# Designing a minibinder against a tetracyclin repressor-like protein

The target was a tetracyclin repressor-like C-terminal domain-containing protein from Alphaproteobacteria.

Target sequence: MCGEIDETIEVNLQLLERFKVMTRMLGLEVPESVASGPRGLADPKGRAAYMEQIFQLGLMRALKDAQAAEEDETVDAIASQAIAFARLAGFIAGQLPPDADLFRAVIEAVTTGHSETAKLQQQYRSNQAEAHGHDHDHGHHHPHDEPHRH

Starting binder sequence: SEEEEMRRLVREYVRIWLRLFRPVARHGKSRDVAQAALALLEALYRFFKDYLGEEEKRDAEEVRRMLIEALEEMERAQ

This is the structural model for those sequences.
């Protein structure tokens, strides 16, 4: 038991050291360790919760930067974030031995994120159709609510 | 089959990137972003060519041309 735990810990420390070295080779400072960090990553629900937290943080940062970009550079800001996150995903995946399941999971995650936008767009169109139907039922095209102004 | 499912996943993945790169070519202002988009598109094509259908190949070639034209236009405007 102790020997098996020690060997697993040693493999994990070697992976982390290589990650730190590669980060320094990019000209970046390795951040200091903090006592607080993700927990429960061996559990699928813990992993899912952690991944959702990271997704939301990244999305809010991407939106914040797009809002702050110059008015005619919104496309550039959004595209820059997507490309940079793809590069980051590849760099992080490269810290682990090659695994077809990991690469498939990353591809599926990108598809999932894009599919979420399709679902939200469908909801938006359904909300718009219901509002227009409500307006037409009353015989008015200009209700006082904001989204239905002509 | 597992190979058929992987082909579907790869095609969808490439289509998602092409949907991003079109507005970069049409409306983007940054040469660096357009160059990064072109580089990523070429890498996607190189690594996944054998998975792509004719529609994806045609779309990738069109978007590549659009990005090259956009980069040339940005250079002339300088």
């Amino acid at each position: 038991m102790c020997g098996e735990i020690d060997e697993t810990i040693e493999v994990n420390l070697q992976l982390l050291e290589r990650f730190k070295v590669m980060t320094r080779m990019l000209g970046l400072e390795v951040p200091e360790s903090v006592a607080s960090g993700p927990r429960g990553l061996a559990d699928p629900k813990g992993r899912a919760a952690y991944m959702e937290q990271i997704f939301q943080l990244g999305l809010m940062r991407a939106l914040k930067d797009a809002q702050a970009a110059e008015e005619d550079e919104t496309v550039d800001a959004i595209a820059s974030q997507a490309i940079a996150f793809a590069r980051l995903a590849g760099f992080i995946a490269g810290q682990l031995p090659p695994d077809a399941d990991l690469f498939r999971a990353v591809i599926e995650a990108v598809t999932t994120g894009h599919s979420e936008t399709a679902k939200l767009q469908q909801q938006y169109r359904s909300n718009q159709a219901e509002a227009h139907g409500h307006d037409h039922d009353h015989g008015h095209h200009h209700p006082h609510d904001e989204p239905h102004r002509h | 089959s597992e190979e058929e499912e992987m082909r579907r996943l790869v095609r969808e993945y490439v289509r998602i990137w092409l949907r991003l790169f079109r507005p970069v070519a049409r409306h983007g202002k940054s040469r660096d972003v357009a160059q990064a988009a072109l580089a990523l598109l070429e890498a996607l094509y190189r690594f996944f060519k054998d998975y792509l259908g004719e529609e994806e190949k045609r779309d990738a070639e069109e978007v590549r041309r659009m990005l090259i034209e956009a980069l040339e236009e940005m250079e002339r405007a300088q």

All structures, and all gains or losses in binding, were computed rather than measured.

## W17I, V24N, K29H and A37W

In the presence of W17I, V24N, K29H and A37W, predicted binding appeared greatly diminished from the start. In the binder's first helix, W17 had covered target A82, I83 and A86, a nonpolar patch that isoleucine probably could not span. A37W added bulk beside target I83. The design could not be placed reliably, leaving the cause uncertain.

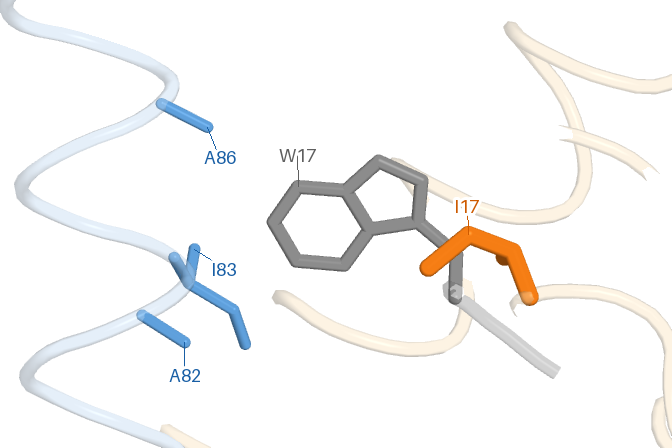
W17I overlaid on the earlier pose, with the old side chain gray, the new one orange, and target A82, I83 and A86 blue. Throughout, dashed lines are the polar contacts of just the one model drawn; a bond that most other predictions lack is treated as absent in the text.

## L20F, P23S and V24P

The predicted affinity conferred by L20F, P23S and V24P trailed far behind that of the starting design. Binder L20 had rested on target A79, and P23 on target V75. No dependable pose emerged. Phenylalanine may have crowded the interface, or the relocated proline may have distorted the first helix.

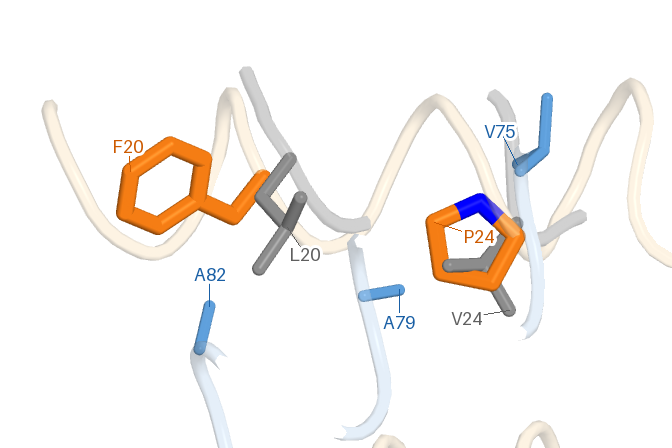
L20F and V24P beside target V75, A79 and A82.

## E12R, Y13F and L20K

With E12R, Y13F and L20K, the modelled complex seemed far more loosely bound, and its geometry was uncertain. Binder E12 had touched target T111, and Y13 target I107 and V110. Placing lysine's charge against nonpolar target A79 was a plausible cost, inseparable here from the charge reversal and the lost tyrosine hydroxyl.

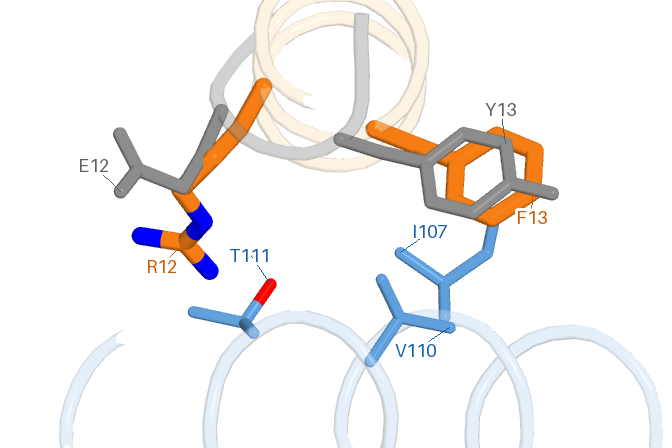
Y13F and E12R with target I107, V110 and T111.

## I16V, L20E, F21L and K29S

Against the starting design, the variant with I16V, L20E, F21L and K29S lost heavily on predicted affinity. The edits shortened binder I16, which had met target V110, T111 and H114, and F21, which had met target I83. Reduced packing and a charge facing target A79 were possible causes, though no reliable pose showed this.

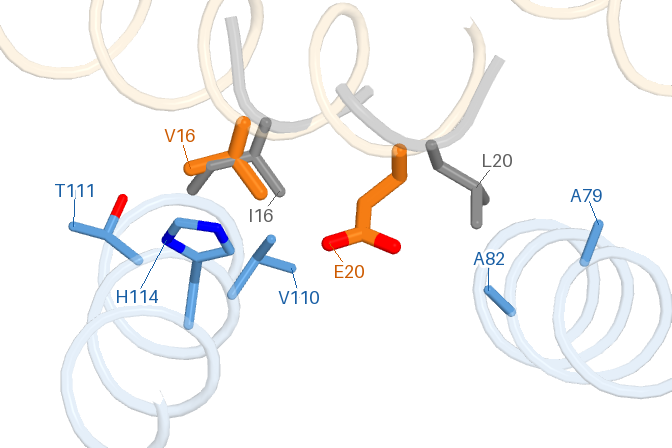
I16V and L20E overlaid on the earlier pose, with target A79, A82, V110, T111 and H114.

## E2R, E12P and Q78A

Carrying E2R, E12P and Q78A, the binder was improved in predicted binding and became the current lead. Binder E2 had grazed target R104 and E12 had touched target T111, but none of the new residues made a lasting contact. The contacts did not explain the gain.

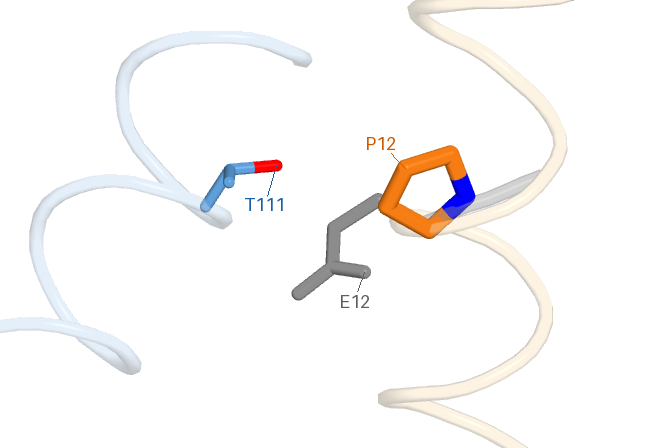
E12P near target T111.

## S30Y, A36Y and F48I

With S30Y, A36Y and F48I, affinity was expected to fall far below that of the current lead. In the binder's loop, S30 had formed a backbone hydrogen bond with target D76, while A36 and F48 in the second helix had met target I83 and F103. Tyrosines may have overfilled two small sites, but the new arrangement was unresolved.

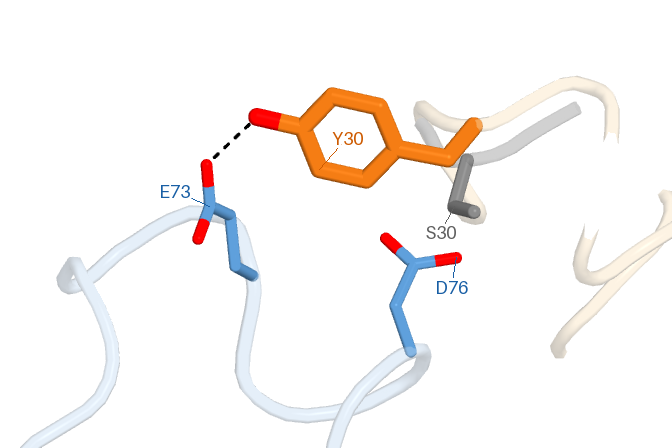
S30Y with target E73 and D76.

## L9A, P23M, F48L and L71I

In the presence of L9A, P23M, F48L and L71I, predicted binding appeared enhanced, and all four were carried forward. Binder A9 met target R104 as well as E108, M23 and L48 kept their predecessors' contacts with target V75 and F103, and I71 lay outside the interface. Elsewhere, binder M6 gained target F103 and H27 gained target V75, while K29 lost target E73. The first helix may have settled closer, though no single edit could be credited.

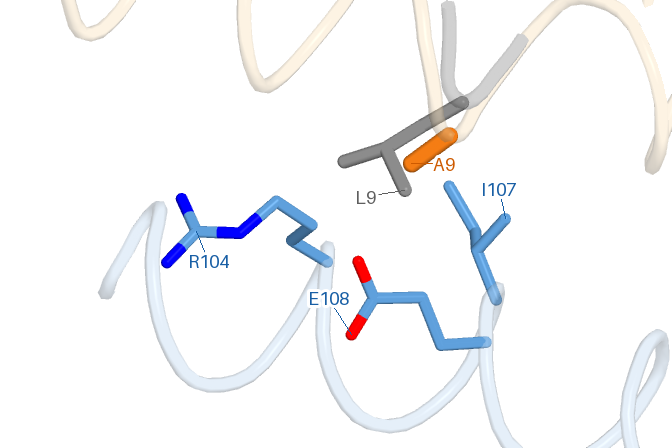
L9A beside target R104, I107 and E108.

## Q35K

The predicted affinity conferred by Q35K roughly equalled that of the current lead, and the edit was not kept. Neither side chain at this second-helix position engaged the target steadily, which probably explained why the added charge mattered little.

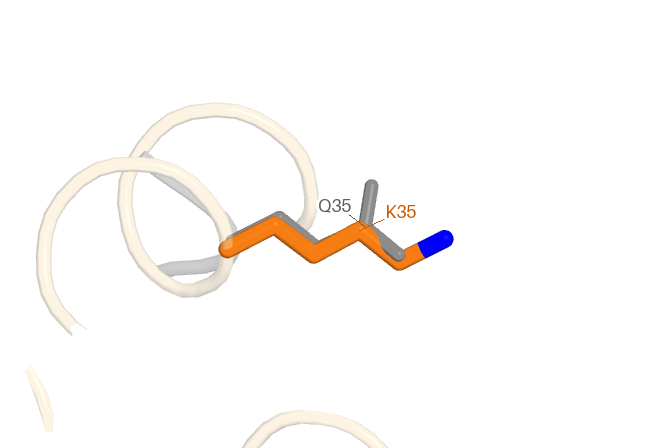
Q35K, with no target residue near enough to draw.

## M6V

With M6V, the modelled complex seemed more loosely bound, so methionine stayed. Valine still touched target F103, but binder A9 lost target R104. This isolated edit suggested that a long, flexible side chain suited the site better than a short, β-branched one, which is also less favorable in a helix.

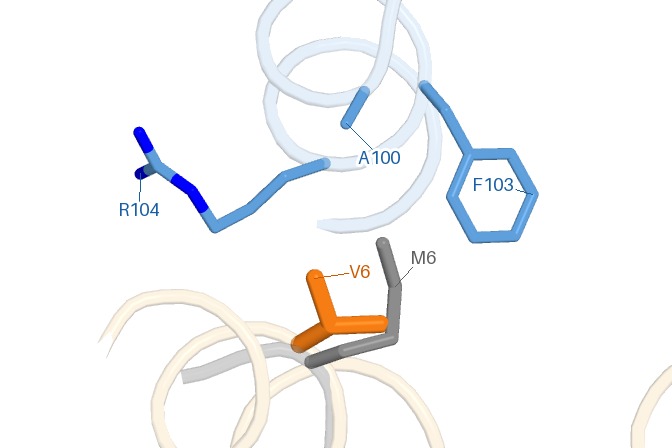
M6V with target A100, F103 and R104.

## R2E, Y13V and M23I

Against the current lead, the variant with R2E, Y13V and M23I lost on predicted affinity. Binder V13 still met target I107 and V110, and I23 target V75, but I16 lost target T111 and position 2 no longer brushed target A100. Valine may have covered the same partners less fully than tyrosine's ring.

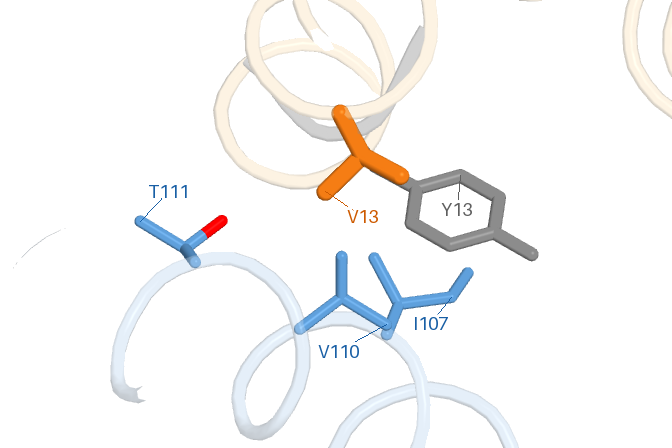
Y13V beside target I107, V110 and T111.

## M6I, A9L and K29R

Carrying M6I, A9L and K29R, the binder was impaired in predicted binding. Its R29 added a salt bridge to target D72 and L9 preserved alanine's contacts, but positions 6 and 48 both lost target F103. An ion pair, which competes with water, probably could not repay that lost packing.

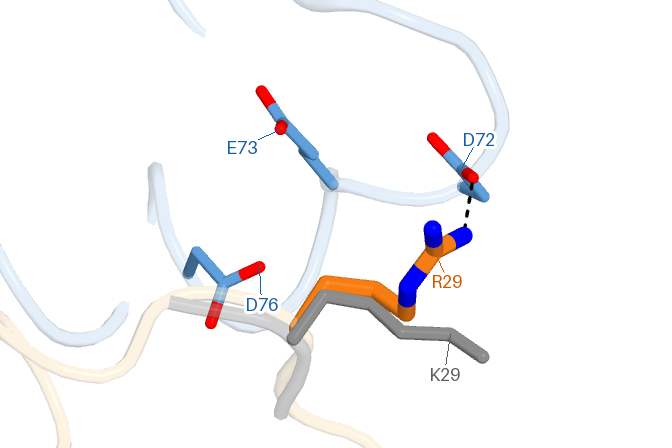
K29R with target D72, E73 and D76.

## R2K, V10M and W17M

After R2K, V10M and W17M, affinity was expected to decrease sharply. Binder K2 formed a salt bridge with target D101, though near the like charge of target R104, and M10 lay against target F103 and I107. Despite these and other new contacts, M17 abandoned the tryptophan's patch and binder L48 lost target F103. Removing the broad indole ring seemed the likeliest cost.

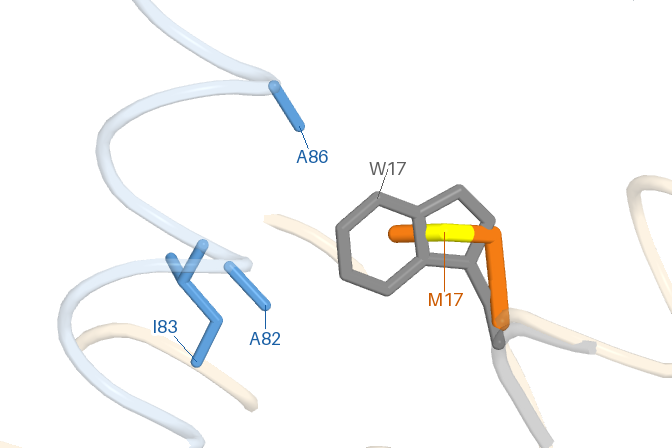
W17M with target A82, I83 and A86.

## M6I, V10T and L40D

In the presence of M6I, V10T and L40D, predicted binding appeared greatly diminished. Binder I6 and T10 made no steady contact, A9 lost target R104 and E108, and L48 lost target F103. Binder D40 only grazed target I83, where leucine had packed; a carboxylate was probably ill suited to that nonpolar surface.

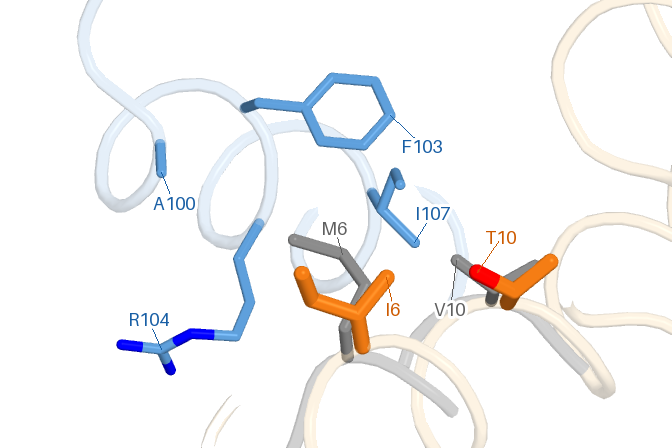
M6I and V10T near target A100, F103, R104 and I107.

## L40M

The predicted affinity conferred by L40M exceeded that of the current lead, and the edit was kept. Both side chains reached from the second helix to target I83, so the gain involved no new partner. Unbranched methionine may have conformed more closely to the same surface.

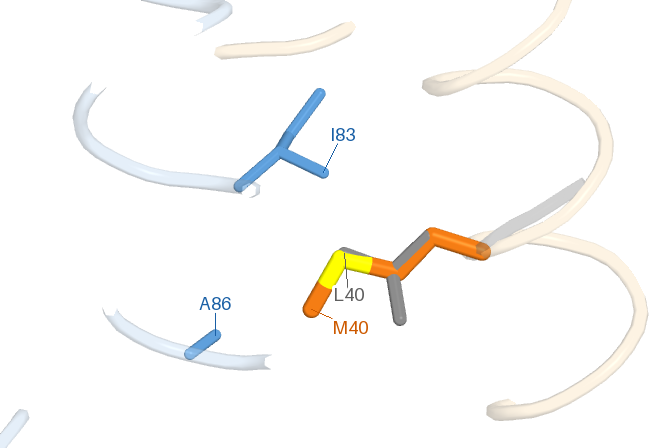
L40M beside target I83 and A86.

## R19S and K57L

With R19S and K57L, the modelled complex seemed more tightly bound, and this design became the current lead. Binder R19 had by then only skimmed target H114, and neither S19 nor third-helix L57 held a target contact. Two positive charges were removed, but the contacts offered no explanation.

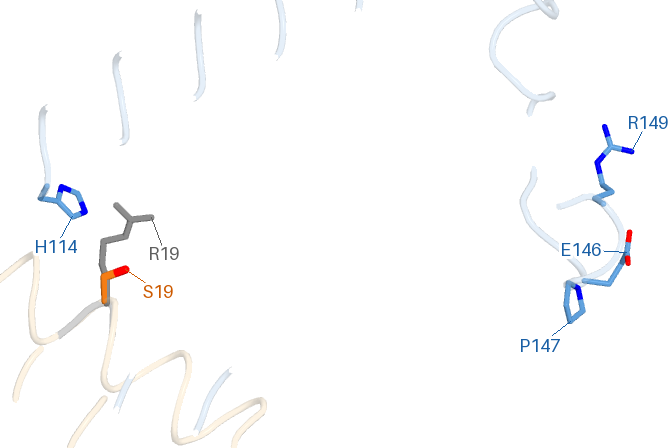
R19S with target H114, E146, P147 and R149.

## Y13I and A37E

Against the current lead, the variant with Y13I and A37E lost heavily on predicted affinity. It removed the ring lying on target I107 and V110 and introduced a charge near target I83. Either could have been costly, and no trustworthy pose distinguished them.

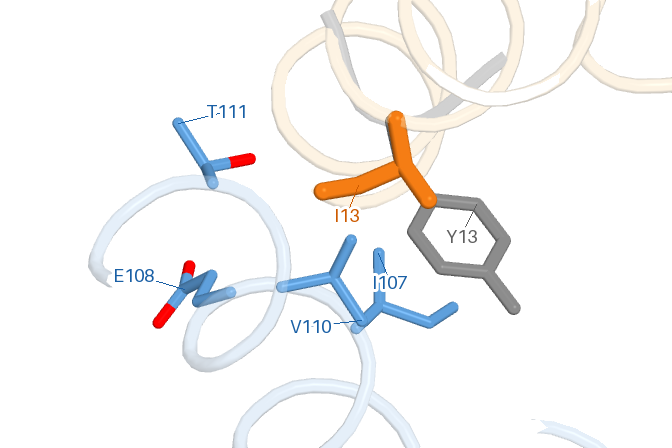
Y13I with target I107, E108, V110 and T111.

## What the target wanted

The best design arose with R19S and K57L, and also carried E2R, L9A, E12P, P23M, L40M, F48L, L71I and Q78A. Its interface was confidently modelled, and its predicted binding was far better than at the start.

Final binder sequence: SREEEMRRAVRPYVRIWLSLFRMVARHGKSRDVAQAALAMLEALYRFLKDYLGEEELRDAEEVRRMLIEAIEEMERAA

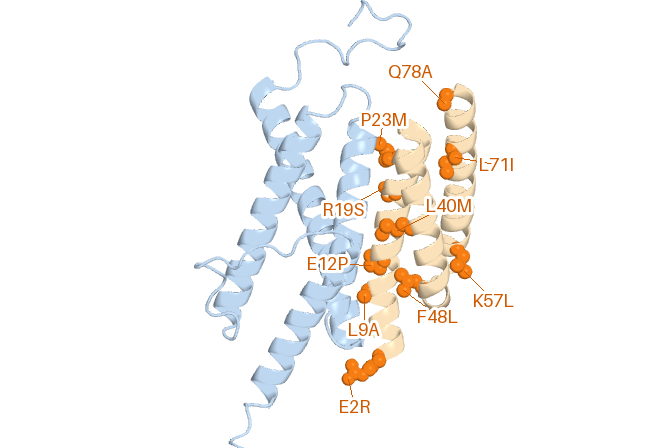
The final complex, with the target pale blue, the binder pale orange, and side chains differing from the start as orange spheres.

The predictions favored nonpolar coverage of the target's helices. At the centre, binder W17 spanned target A82, I83 and A86, with F21 and M40 also on target I83 and L20 on target A79. Binder Y13 covered target I107 and V110, and I16 met target T111 and H114. Aromatic residues at 13, 17 and 21 appeared preferable, although these were only ever edited alongside other positions. Single edits supported flexible methionine at 40, and at 6, which shared target F103 with binder L48.

Around this core, the favored binder placed small A9 against target R104 and E108, and M23 and H27 against target V75. Its E5 formed a salt bridge with target R104, while K29 and S30 made backbone hydrogen bonds to target D76.

The predictions disfavored designs with charges at binder positions 20, 37 or 40, β-branched residues at 6 or 13, or bulky rings at 30, 36 or 37. Added salt bridges did not rescue designs that gave up nonpolar packing.